# Designing a minibinder against a DUF309 domain-containing protein

The target, a DUF309 domain-containing protein from Chloroflexota: MAEQLQFDLIAAHKFFSADNFDKTWEYIEKEDRSHDDNLNMLHASIASLWHWSQREDATPKNLSVGYWQVSRVFSLIGQPEIARMYGLLALKHAETLEPFYKGYAYESLARAEALANNRVVTKHYLEKAHEMVSRTANEEDRRLLSKDLETIR

The starting binder, 91 residues long: MKTIAESMKEFFRNDPDAKEELQKAKDNGADQMLLSGLLAAFESAVEDSGLDMSFSSIQDAAKELAKILLKSESVDDFLESEEFDDYLNSQ

The two are predicted to dock like this:
Amino acid sequence: MAEQLQFDLIAAHKFFSADNFDKTWEYIEKEDRSHDDNLNMLHASIASLWHWSQREDATPKNLSVGYWQVSRVFSLIGQPEIARMYGLLALKHAETLEPFYKGYAYESLARAEALANNRVVTKHYLEKAHEMVSRTANEEDRRLLSKDLETIR
Amino acid sequence: MKTIAESMKEFFRNDPDAKEELQKAKDNGADQMLLSGLLAAFESAVEDSGLDMSFSSIQDAAKELAKILLKSESVDDFLESEEFDDYLNSQ
């Protein structure tokens, strides 16, 4: 007898969007990533984002954070043009969100442009991100974003 | 009552490094860097003009400005061109 689909597709998308996001974060925090680590990090980040895109309950905040994570991954593996593309998508979905999320979209763009040696545009996005820091009400969120911005050379 | 065109010209006047980097991107055929520089300048100009434009519209405008710049002999010629003024005044 032919095998039927044995699982809830909605629940699968919910699980894998979150699970792959967490796995990506574990790779991001790893200090001496091998070539295989970089590939797995990339695969997990894309899988997370794709599963988010399949969810009818995905919000602009979910998508902005997902695009931000993929942008960070592409910066970490030395691909600034692709990181910029995802940073712009993160910014697009953060357009109506709290300053904290818009600030992180700008952070991803500043990081991508710095990697590309595009110093003037890097400065532009850093200024925009710091503007969002000043507008972020939560003190811990301000410190988190500020700390990440300090790592952009 | 500053127009977008006036704000963009002022952006590059006030930041000669920005103009120099845009010129280098044009000379080197670095189209992604060229587009990125125009996007930043146009975004700043929209903000200075007080207009409320969607990010998609800002991206579209930067792409059209890039087409104009790529046909120009230099960034200075681009900024002084009739085509630059005509496009931005239609926004």

The target site is mostly helical. It mixes hydrophobic residues (L88, L91, V120, V121) with polar and charged ones (R84, K92, E95, E113, H124, K128), and a loop contributes N118. The binder meets it with helices 2, 3 and 4. Every structure and binding outcome here comes from a computed prediction of the interface, not from measurement.

## Helix 3 and the target's N118 loop

Round 1 models M33N with S56D, and the pair appears to enhance binding. Binder M33 rests against target N118; asparagine keeps that contact and adds a hydrogen bond to target R84. On helix 4, S56 only grazes target K92, whereas aspartate forms a salt bridge with it. Either new polar contact could account for the gain. This variant becomes the reference, the best design so far, on which further substitutions are made.

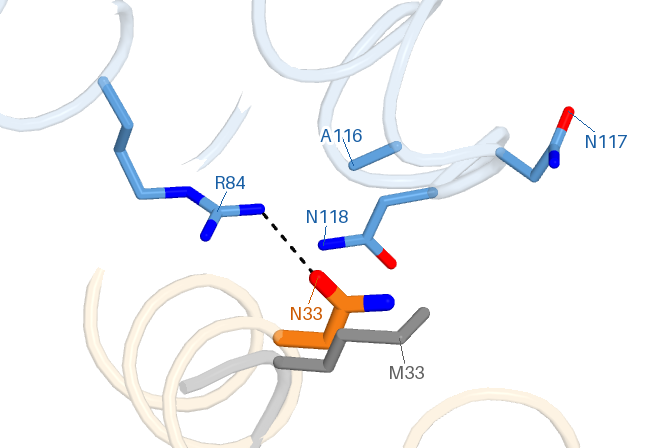
Binder M33N near target R84, A116, N117 and N118, with the old side chain gray, the new one orange and target residues blue. Each close-up shows one of several predicted models, with close polar atoms joined by dashes; the text goes by what most predictions agree on, which may be fewer bonds.

After N33Y in round 2, the binder is predicted to lose affinity relative to the reference. Tyrosine lies against target A116 and hydrogen-bonds to its backbone, but gives up target R84 and N118. The compact amide seems to fit better, and N33 stays.

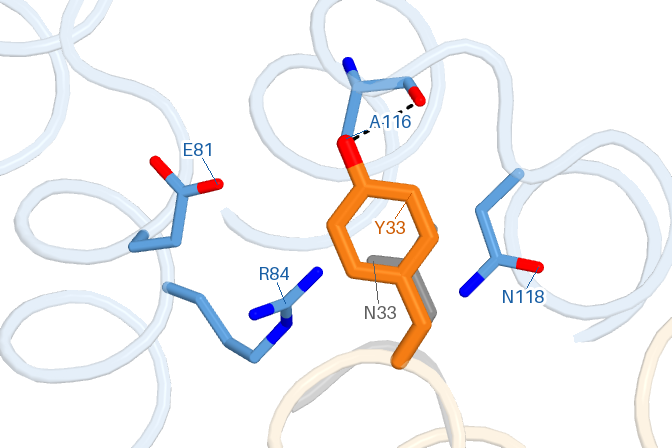
Binder N33Y with target E81, R84, A116 and N118.

Given S36F in round 3, predicted binding drops sharply. Binder S36, on helix 3, hydrogen-bonds to target R84 and E113 and sits against V121. With phenylalanine, the binder cannot be placed reliably. The ring lacks a hydroxyl and probably has no room, so serine is kept.

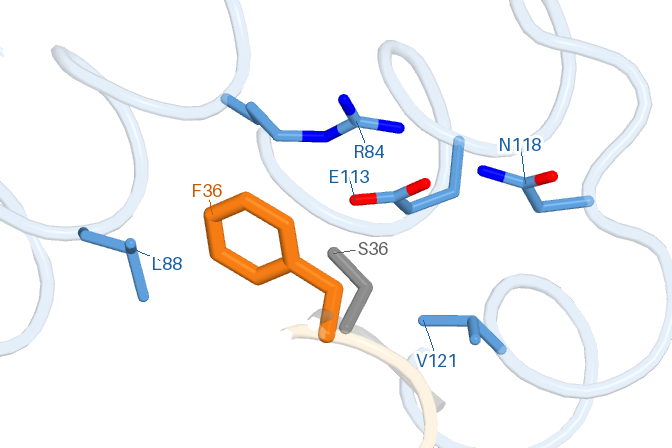
Binder S36F among target R84, L88, E113, N118 and V121.

Round 4's variant, N33A with E64K, is expected to bind less tightly than the reference. Alanine cannot make the hydrogen bond to target R84 and only brushes N118. Binder position 64, on helix 4, has no lasting target contact in either form. N33A is thus the likelier cause, though this pair cannot establish it. Neither is kept.

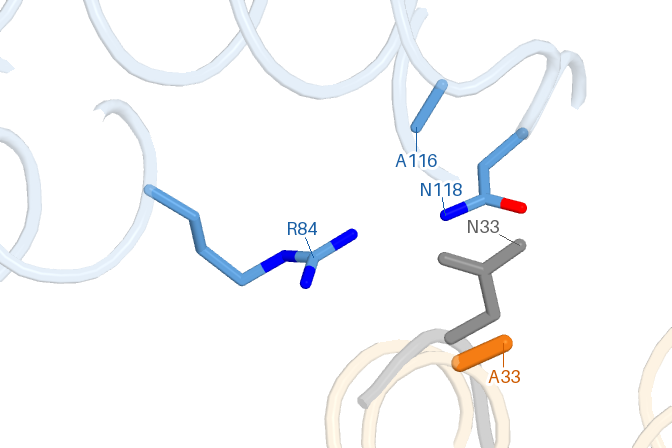
Binder N33A with target R84, A116 and N118.

## The hydrophobic patches at target L88 and V120

Round 5 evaluates L39K with F55A, and this binder is computed to bind far more weakly. Binder F55, on helix 4, covers target L88, L91, K92 and E95, while L39, on helix 3, lightly touches target L88 and Y125. The variant has no dependable binding arrangement. Stripping away the ring or putting a charge near a leucine could each be costly, and both are discarded.

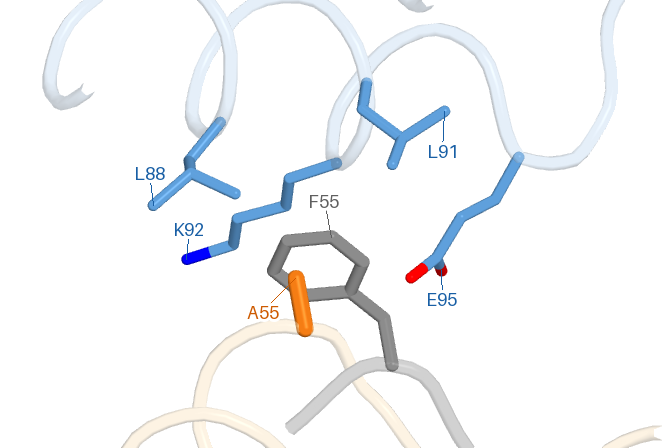
Binder F55A facing target L88, L91, K92 and E95.

In round 6, the form carrying E21I, G37S and L39V performs far worse than the reference in the prediction. Binder E21, on helix 2, hydrogen-bonds to the backbone of target R119 and V120, which an isoleucine side chain cannot do. On helix 3, position 37 skims target V121 before and after, and V39 settles against target L88. The binder also shifts, and its F55 loses packing against target L91. No single cause can be separated out, and the reference stands.

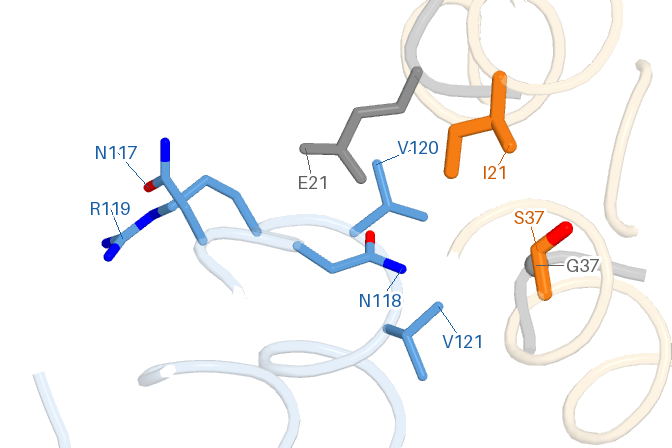
Binder E21I and G37S with target N117, N118, R119, V120 and V121.

## Helix 2 beside target N118 and V120

Round 7 models A25Q with Q91F, which together appear to strengthen binding. Binder A25 makes no steady contact, but the longer glutamine reaches from helix 2 to hydrogen-bond with target N118. Position 91, the binder's C-terminus, does not engage the target either way. The new bond is the plausible explanation, and both substitutions enter the reference.

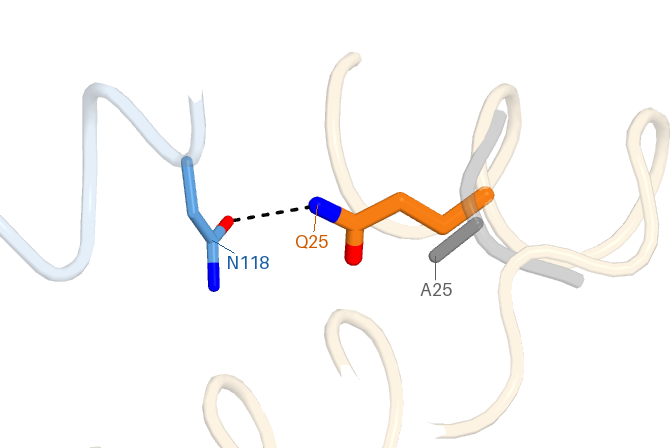
Binder A25Q beside target N118.

After D15M and Q25N in round 8, the binder shows a large loss in predicted affinity. Asparagine has the same amide as glutamine but is one methylene shorter, and the bond to target N118 disappears. Binder loop residue 15 loses its faint touch on target V120, and binder A18 and E21 lose contacts there too. Reach probably matters at position 25, although D15M may contribute. Neither is carried forward.

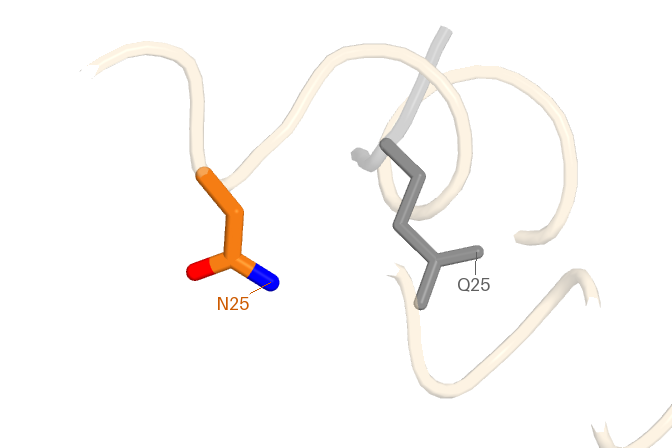
Binder Q25N, with the old binder laid onto the new pose and no target residue close enough to draw.

## Helix 4 and the loop before it

With L51K, F55V and E73K in round 9, modeled binding rises. Binder V55 keeps the ring's contacts with target L91, K92 and E95 and makes a backbone hydrogen bond to E95, while binder Q59 takes over at target L88. Position 55 evidently need not be aromatic. Binder loop positions 51 and 73 have no steady target contact before or after. The gain comes despite the loss of binder E21's hydrogen bonds and cannot be assigned to one substitution. All three are kept.

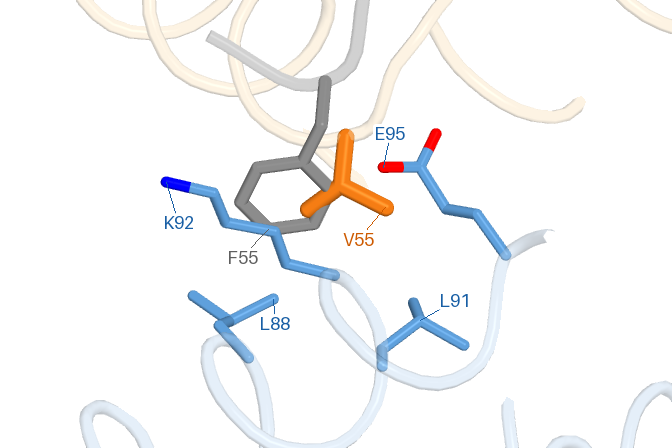
Binder F55V with target L88, L91, K92 and E95.

Taken alone, M53F in round 10 is expected to bind less tightly than the reference. Binder M53, in the loop, just reaches target E95, whereas F53 makes a backbone hydrogen bond to target K92. Meanwhile binder N33 loses its bonds to target R84 and N118, which suggests that a local gain is outweighed elsewhere. Methionine remains.

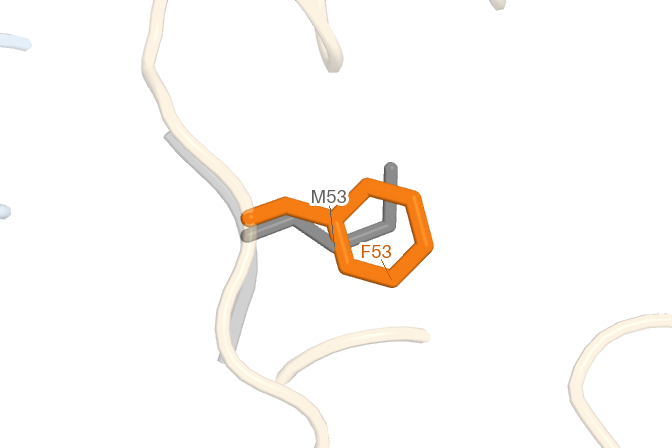
Binder M53F, with the old binder laid onto the new pose and no target residue near enough to show.

## Along helices 3 and 4

Round 11 evaluates S36R with A40K, and predicted binding is much weaker. Binder S36 bonds to target R84 and E113, and A40 nestles against target V121 and H124. The variant yields no trustworthy complex. Long cationic side chains probably crowd this close approach, and arginine may also be repelled by target R84. Both are dropped.

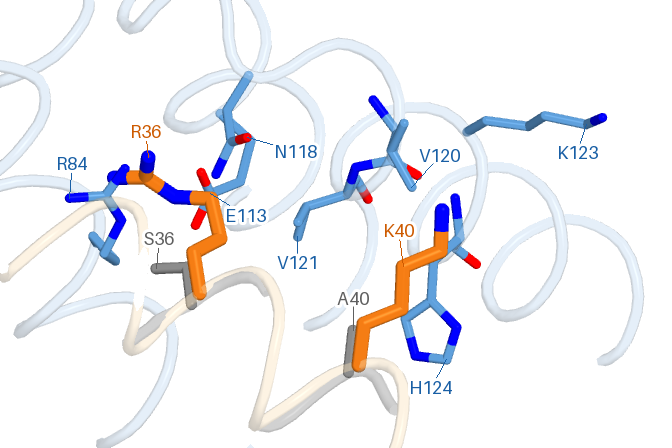
Binder S36R and A40K, laid onto the earlier design's pose, near target R84, E113, V121 and H124.

In round 12, the form with Q32M, E47I and D56E is predicted to perform far worse than the reference. Binder position 32 leans on target E81 as either residue. Isoleucine at 47 forfeits the salt bridge to target K128, and glutamate at 56 still touches target K92 but no longer forms a salt bridge, despite keeping its charge. Losing both ion pairs is a reasonable explanation, with their shares unknown. The reference is unchanged.

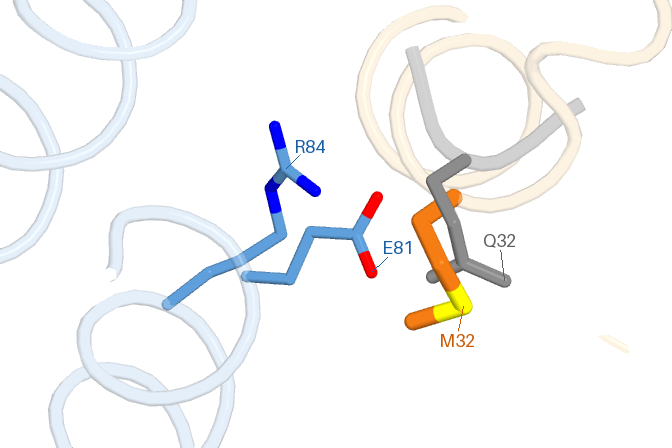
Binder Q32M with target E81 and R84.

Round 13 models I58K, and it appears to enhance binding. This helix 4 position has no steady target contact as either residue, so its own contacts do not explain the gain. Over on helix 2, A18 returns to target V120 and E21 regains its bonds to the backbone of target R119 and V120, suggesting an indirect effect. K58 joins the reference.

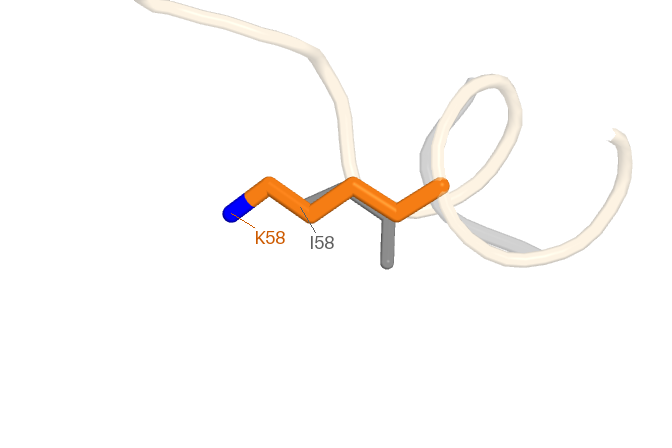
Binder I58K, with no target residue close enough to draw.

Given N33L and E43L in round 14, computed binding falls steeply. Binder N33 hydrogen-bonds with target R84, A116 and N118, and binder E43 with target H124 and Y125. Leucine side chains can make no such bonds, and the variant's placement is uncertain. Lost polar contacts at either helix 3 position could be responsible, and neither leucine is kept.

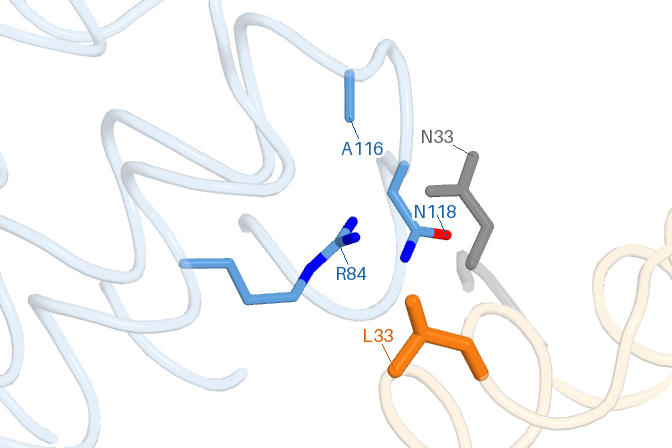
Binder N33L, laid onto the earlier design's pose, with target R84, A116 and N118.

On its own in round 15, N33A is predicted to bind less tightly than the reference. The bonds to target R84, A116 and N118 give way to a glancing contact with N118, and binder E21 loses its hold on target R119 and V120. This isolates what round 4 only suggests: the asparagine itself contributes. It stays.

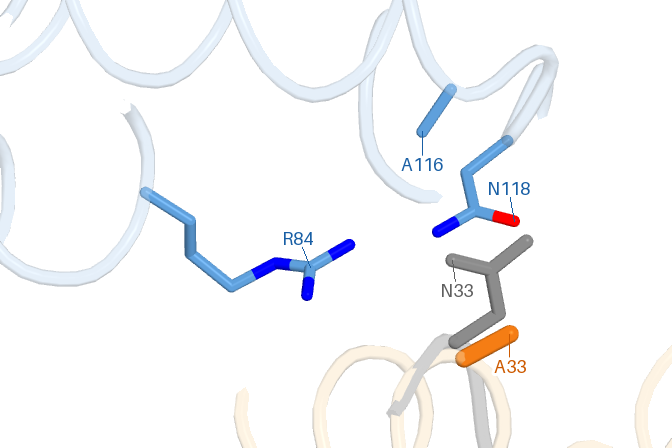
Binder N33A beside target R84, A116 and N118.

In round 16, the A40S form performs worse than the reference in the model. Serine sits against target V121 and H124 just as alanine does, so local contacts do not explain the loss. A hydroxyl may be unwelcome in this snug, partly nonpolar spot, and binder A18 and E21 also lose contacts around target V120. Alanine is retained.

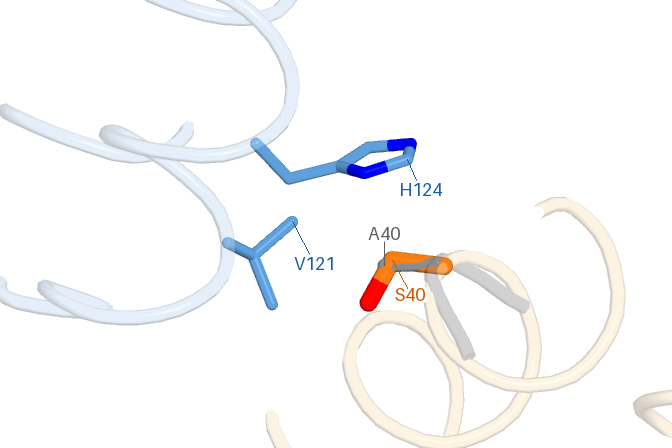
Binder A40S against target V121 and H124.

## The interface as a whole

The best design is the one from round 13, predicted to bind far better than the start. It carries A25Q, M33N, L51K, F55V, S56D, I58K, E73K and Q91F.

Its sequence: MKTIAESMKEFFRNDPDAKEELQKQKDNGADQNLLSGLLAAFESAVEDSGKDMSVDSKQDAAKELAKILLKSKSVDDFLESEEFDDYLNSF

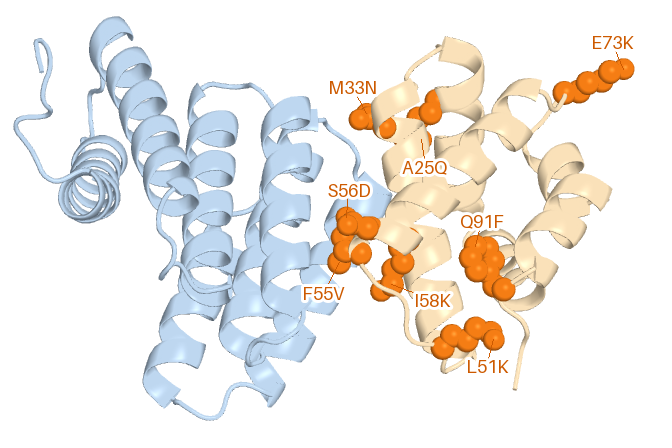
The final complex, with the target pale blue, the binder pale orange and side chains that differ from the start as orange spheres.

The predictions favor a binder whose helix 3 fits closely and makes specific polar contacts. That means asparagine at 33 for target R84 and the N118 loop, serine at 36 for target R84 and E113, and alanine at 40 against target V121 and H124.

Support for the surrounding positions comes from combined substitutions and is less certain. There the predictions favor hydrogen-bonding side chains with enough reach at binder E21, Q25 and E43, acids at E47 and D56 to pair with target K128 and K92, and a hydrophobic residue at 55, where valine suffices. They disfavor bulk at binder position 36, serine or lysine at 40, and replacing the amide at 33. Variants that trade the interface's glutamates for hydrophobic residues also fare poorly.